Client: My target is the copper chaperone PCu(A)C from Halieaceae: MFSRILTFAGAMMLAPALVAESSGVSIENAWVRALPPVQQTTAAYLTLRNSGDAPAKVVGATVAGAGKVEIHTSREVDGLVRMEQLTTLEVAPQGTYALAPGGTHLMLFELEAMPQPGETRALCIEFASVDNVCVEAEVRKGAPTQADHHHHH

My starting antibody Fv is: VH: EVQLVESGGGLVQPGRSLTLSCGASGFTFSDYDMHWVRQAPGKGLEWVSGIWYNGRYTGYADSVKGRFIISRDNAKNSLYLHMRSLTAEDTALYYCAKVAGKRPLLSDVIDYWGQGTLVTVSS VL: QSVLTQPPSVSAAPGQKVAISCSGSTSDFDDFGVSWYQQFPGTAPKLLLYDNNKRPSGIPDRFSGSKSGTSATLGITGLQTGDEAVYFCSTGFWPFPIILFGGGTKLTVL

Computed backbone of the complex, before any changes:
Amino acid sequence: MFSRILTFAGAMMLAPALVAESSGVSIENAWVRALPPVQQTTAAYLTLRNSGDAPAKVVGATVAGAGKVEIHTSREVDGLVRMEQLTTLEVAPQGTYALAPGGTHLMLFELEAMPQPGETRALCIEFASVDNVCVEAEVRKGAPTQADHHHHH
Amino acid sequence: EVQLVESGGGLVQPGRSLTLSCGASGFTFSDYDMHWVRQAPGKGLEWVSGIWYNGRYTGYADSVKGRFIISRDNAKNSLYLHMRSLTAEDTALYYCAKVAGKRPLLSDVIDYWGQGTLVTVSS
Amino acid sequence: QSVLTQPPSVSAAPGQKVAISCSGSTSDFDDFGVSWYQQFPGTAPKLLLYDNNKRPSGIPDRFSGSKSGTSATLGITGLQTGDEAVYFCSTGFWPFPIILFGGGTKLTVL
């Protein structure tokens, strides 16, 4: 049984945020990229926040509708940008770790169908020593910006 | 010097199969993503398929998905395009294309092209 | 089918300048770079610009690029008759091995 924390109206003053926490770890701004429907692979992005005093070690992830999820990063080696799979990653105590286009990201393989903008997918991050944290990730064609909430100018 | 040499094109009848090859030299082939791009006579460039440096993932254009298979053999420095169920719309010059891997890139960038191999699909 | 739209042709006299546009959908350009390729008749394409505005070694600075919103532009100044070619814009969906090409713009230098 894993904790999910939503901020509700009973807490004074603040609108609920789509943030899930477990043992001081939370997921922010999770989204899944919509690619052309013919493709059976895509990516997901998010920011991990660790409000705790110990490192948080990620050991896996799941996304509804994907048969397999892997953590990948890009590295420059001898002037080459290469994609490498990570088996783990750590979020420093009191730190954040961004999974963003061009950097570290989740690769979603074996899609049942390419998700479409306006849909959501349950996304969970698996940790070595704490409960999994899950959110609903929105499906988008591109990274959220301030303009993307209302259309570009 | 980077060289990409395509081969295997020719005249084929509709419904037949053909395999294209691209021999690579002058760079560490297994470090780079690769693509096939085609150009029908008098027309523009059309992306056909791409493959990761390690062969783990591939992409296909709608027009060829289910009929074409891209593959690579990194031990032989070779890229392949296996084409089935060919139609006249597949008539084109097929280029082998190397992705640039130096410096951070926002998208796949083709820094070297072969000279192409011609596939003509006609009765 | 192509999500990148280019004018089919442009023309100008030697010494003048031109701009070749490449229009995409909102999602084509937000996270991804635009490349430009030059193709002379009977030859393979050649990389001209990458990552919106960067020139490979050997490309003179009279070739320039920009991207703003859903549009990218190739600029060529000091036109020479040797610049007569077809110019293609391109983008992709890194890290996926997927590329889009524009329809191409034929430059005539009169």

Where do they meet?

Consultant: The Fv covers target strands carrying hydrophobic L80, M83 and M107 and charged R33 and E70, plus loop residues such as L35 and V38. Binder residues here are labelled heavy or light, the rest are the target's, and numbering is sequential along each chain. Every structure and binding verdict comes from prediction, not measurement.

Client: Does light P95A hurt or help binding?

Consultant: It is predicted to hurt. This CDR-L3 proline rests against M83 and H105, while alanine reaches only M83. Heavy K65 also loses its hydrogen bond to the V38 backbone.

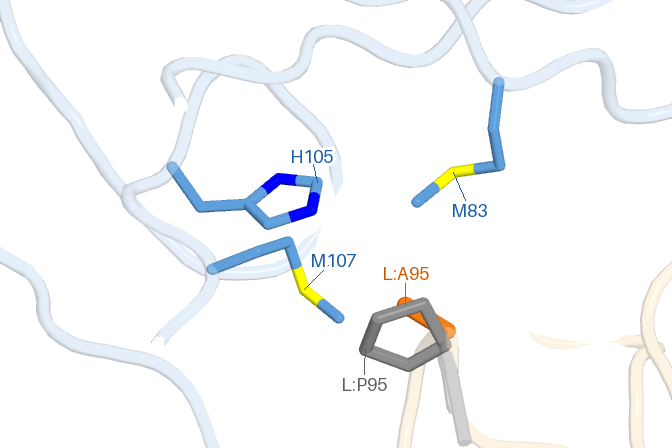
Light P95A beside M83, H105 and M107, with the old side chain gray, the new one orange and target residues blue. Throughout, dashed lines are the polar contacts of just the one model drawn; the discussion ignores those that don't recur across predictions.

Client: Does heavy Y57I make a weaker binder?

Consultant: No, a stronger one in the prediction. This CDR-H2 position trades contact with T41 for F109, plausibly a better partner for a purely hydrophobic side chain. This design becomes the parent sequence, the base for further changes.

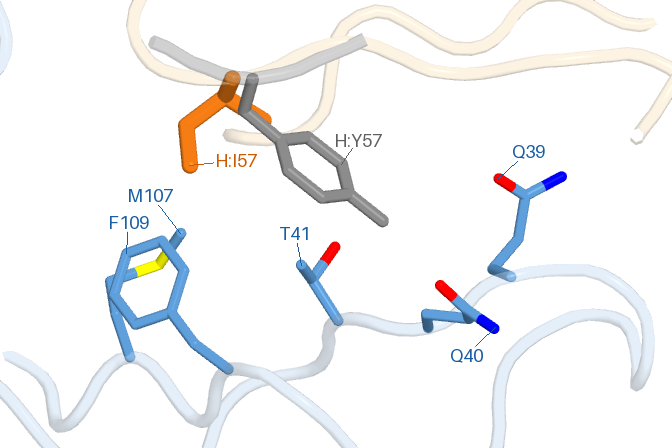
Heavy Y57I with target T41, M107 and F109.

Client: Which way do light F96L and I98P together shift affinity?

Consultant: Sharply downward, as modelled. In the parent sequence, light F96 nestles among L35, T41, T42, A43 and M107, and light I98 touches Q39. The variant has no reliable placement, so contacts cannot explain the drop. Proline might distort CDR-L3, but neither change is isolated.

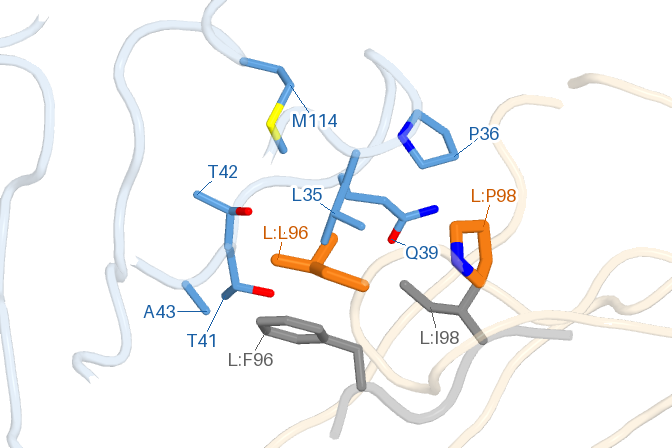
Light F96L and I98P laid onto the parent sequence's pose, near target L35, Q39 and T41.

Client: How does a design with heavy S30W, R56K and R103L compare with the parent sequence?

Consultant: Its predicted affinity falls short. Lysine at heavy 56 keeps the salt bridge to E70, heavy 30 makes no lasting contact either way, and heavy 103 loses only a faint touch on V81. These contacts leave the decline unexplained.

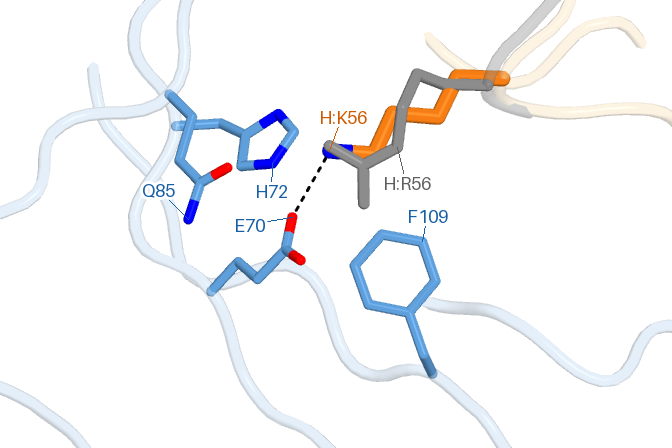
Heavy R56K with target E70, H72 and F109.

Client: Do heavy R56W, heavy G101L and light F96Y help or hurt?

Consultant: They hurt predicted binding badly, and no trustworthy pose emerges. Tryptophan cannot replace the salt bridge to E70, and tyrosine brings a hydroxyl to the largely nonpolar patch around L35. Heavy G101 only grazes G79, L80 and V81 beforehand. The blame cannot be assigned to one change.

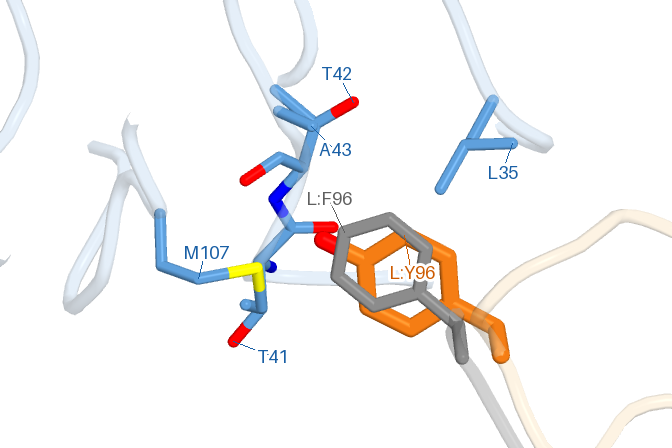
Light F96Y with target L35, T41, A43 and M107.

Client: Is binding weaker with heavy R56V, heavy R103G and light F96Y?

Consultant: Yes, it is expected to be far weaker, again without a dependable pose. Like the previous design, this one removes the charge facing E70 and adds the hydroxyl, so both are suspects.

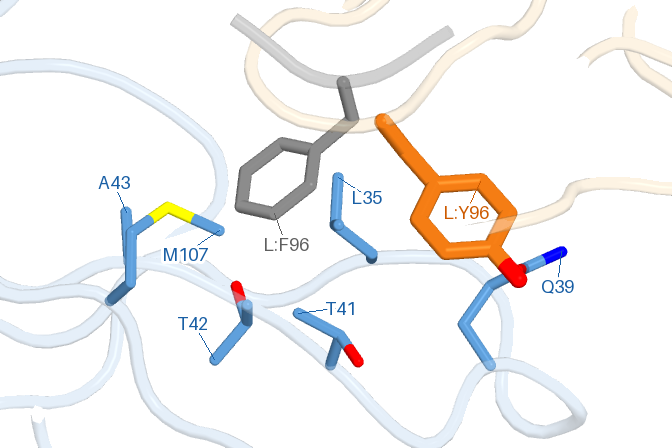
Light F96Y amid target L35, Q39, T42 and M107.

Client: In which direction does light P95Y move affinity?

Consultant: Downward, by prediction. Tyrosine keeps M83 and H105 and adds M107, but its neighbors' contacts shift: among the losses, light W94 leaves M83 and heavy W52 leaves H72. Since alanine also fares worse, proline's compact, rigid shape seems to suit this spot.

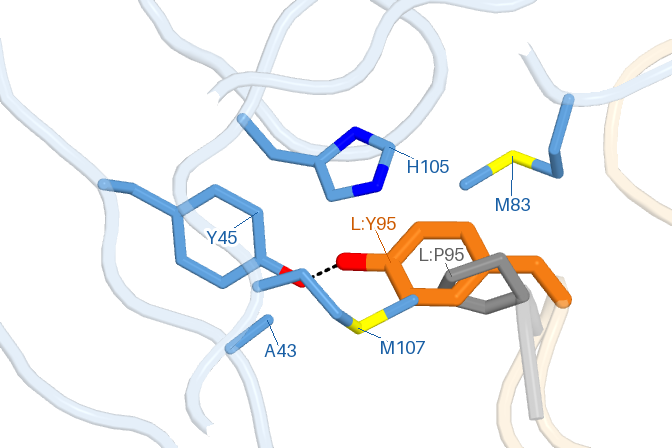
Light P95Y with target M83, H105 and M107.

Client: How do heavy Y53W and K102F measure up against the parent sequence?

Consultant: They outperform it in computed affinity, and both carry forward. Heavy 53 exchanges a hydrogen bond to the M83 backbone for packing against that residue, and methionine generally pairs well with a broad aromatic ring. Heavy 102 loses its G79 contact, while heavy R56 gains F109 and light W94 gains P101. Either change could be responsible.

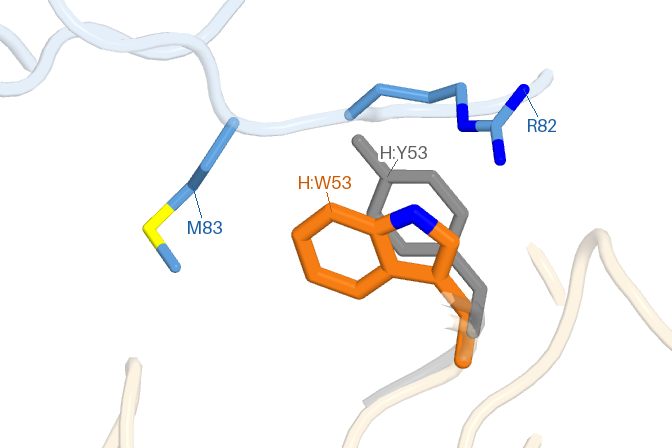
Heavy Y53W with target R82 and M83.

Client: Does the reversal, heavy I57Y, hurt or help?

Consultant: It hurts modelled binding. Tyrosine regains T41 and hydrogen-bonds to Q39, but heavy 56 and 57 both lose F109. That supports the inference that covering F109 is worth more than the added polar contact.

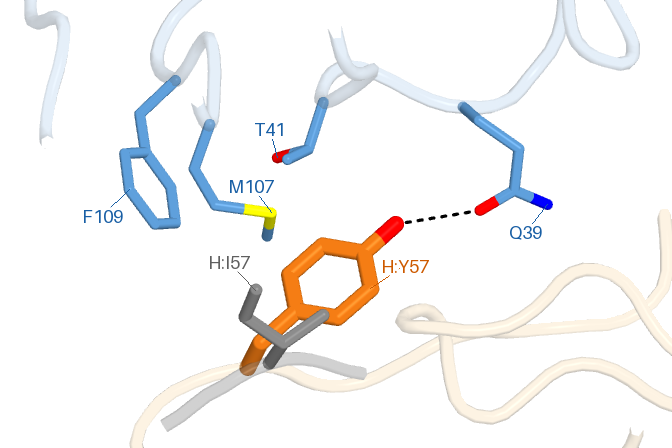
Heavy I57Y with target Q39, T41 and F109.

Client: Does light S27T weaken binding?

Consultant: No, predicted binding is about the same. This CDR-L1 serine lies against K141, and the similar threonine just brushes K141 and G142. The parent sequence keeps serine.

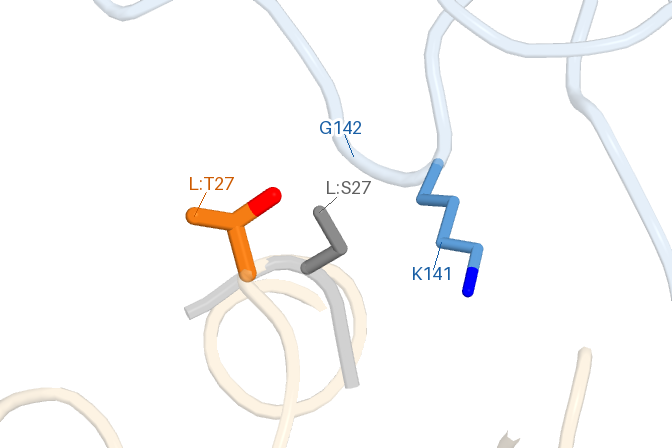
Light S27T with target K141 and G142.

Client: Where does heavy L106M send affinity?

Consultant: In neither direction, as computed. Leucine in CDR-H3 touches P101, while methionine finds no stable partner. That contact may be dispensable, or offset by a new hydrogen bond from light D30 to the A143 backbone. Leucine stays.

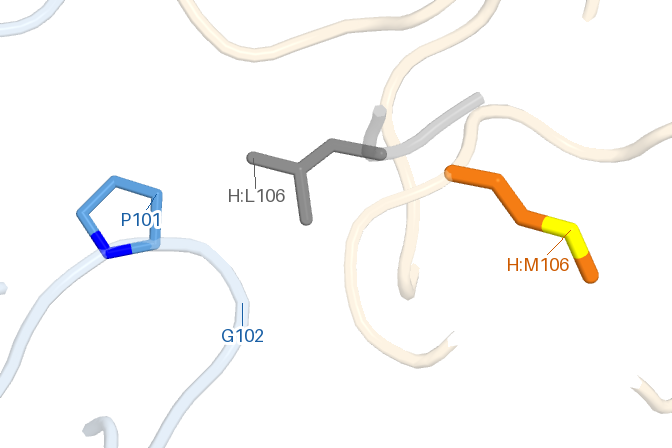
Heavy L106M with target P101 and G102.

Client: How does heavy G101Q with light W94F compare?

Consultant: It trails the parent sequence in predicted affinity. Light W94 spans M83, P101, G102 and H105, whereas the smaller phenylalanine retains only M83. Heavy 101 swaps its backbone hydrogen bond with V81 for one to G79, and packs against G79 and L80. The lost ring coverage is a plausible cause, though not an isolated one.

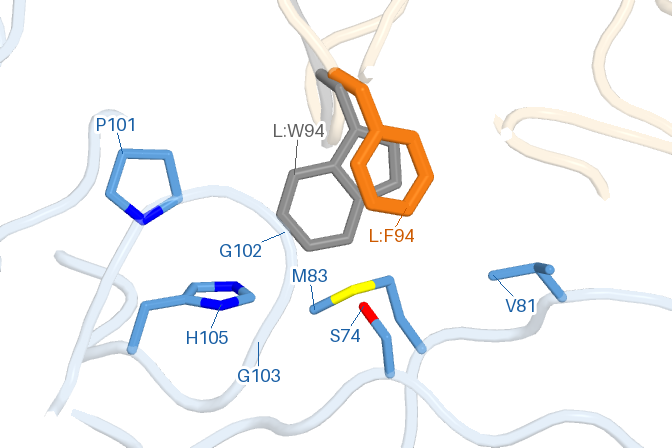
Light W94F with target M83, P101, G102 and H105.

Client: Do heavy G101L, light F32L and light F96V hurt or help?

Consultant: They help predicted binding, and all enter the parent sequence. Heavy 101 gives up its V81 hydrogen bond and meets L80, leucine against leucine. Light 32 loosens its contact with R33, which light F93 picks up. Valine at light 96 holds L35, T41 and T42 but loses A43 and M107, while heavy W52 gains F109 and heavy I57 gains T41. The credit is shared, but light 96 evidently need not be aromatic here.

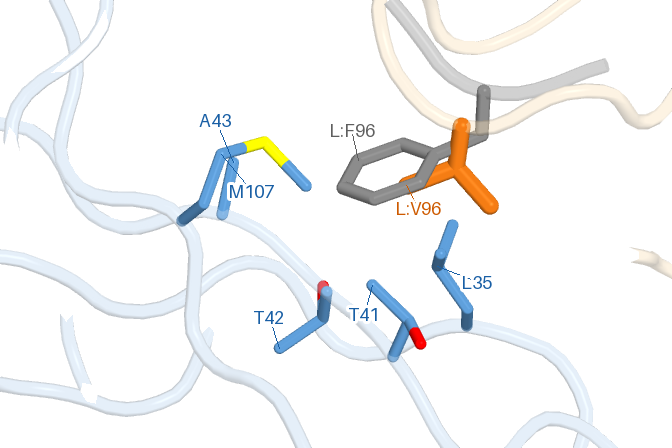
Light F96V with target L35, T41, T42, A43 and M107.

Client: Do heavy R56I, light D30N and light W94T make a weaker binder?

Consultant: Yes, a far weaker one in the model. Heavy 56 loses both E70 and F109. Light 94 gives up S74, M83, G102 and H105, merely skimming Y45. Light N30 gains G142 and a hydrogen bond to the A143 backbone, apparently too little to compensate.

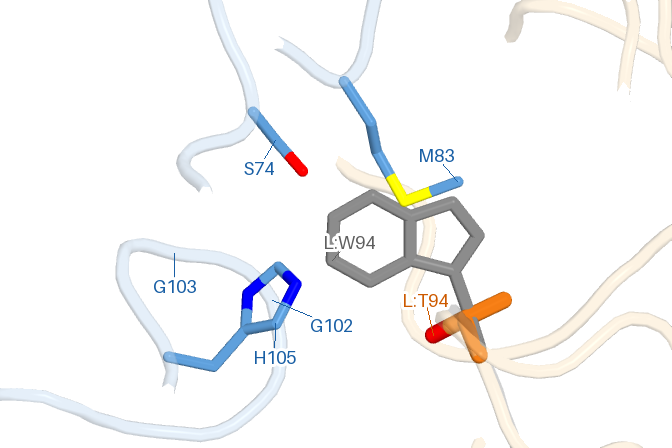
Light W94T with target S74, M83, G102 and H105.

Client: Which design is best overall?

Consultant: The one carrying heavy Y53W, Y57I, G101L and K102F with light F32L and F96V. It is predicted to bind far better than the start, with a confidently modelled interface: VH: EVQLVESGGGLVQPGRSLTLSCGASGFTFSDYDMHWVRQAPGKGLEWVSGIWWNGRITGYADSVKGRFIISRDNAKNSLYLHMRSLTAEDTALYYCAKVALFRPLLSDVIDYWGQGTLVTVSS VL: QSVLTQPPSVSAAPGQKVAISCSGSTSDFDDLGVSWYQQFPGTAPKLLLYDNNKRPSGIPDRFSGSKSGTSATLGITGLQTGDEAVYFCSTGFWPVPIILFGGGTKLTVL

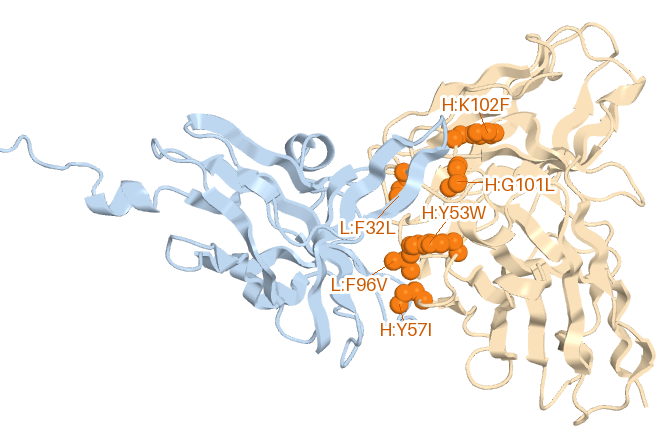
The final complex, target pale blue and binder pale orange, with side chains that differ from the start as orange spheres.

Client: What does this target want from a binder?

Consultant: The predictions favor hydrophobic cover over M83, H105, M107 and F109: tryptophans at heavy 52, heavy 53 and light 94, proline at light 95 and isoleucine at heavy 57. Only the last two are supported by single changes. Around that core, the best design sets leucine at heavy 101 against L80 and valine at light 96 against L35, with salt bridges from heavy R56 to E70, heavy R103 to E76, heavy D31 to R82 and light D31 to R33.

They disfavor alanine or tyrosine at light 95 and tyrosine at heavy 57. On the less direct evidence of combined changes, they also argue against shrinking light W94, replacing heavy R56, or placing tyrosine at light 96 or proline at light 98.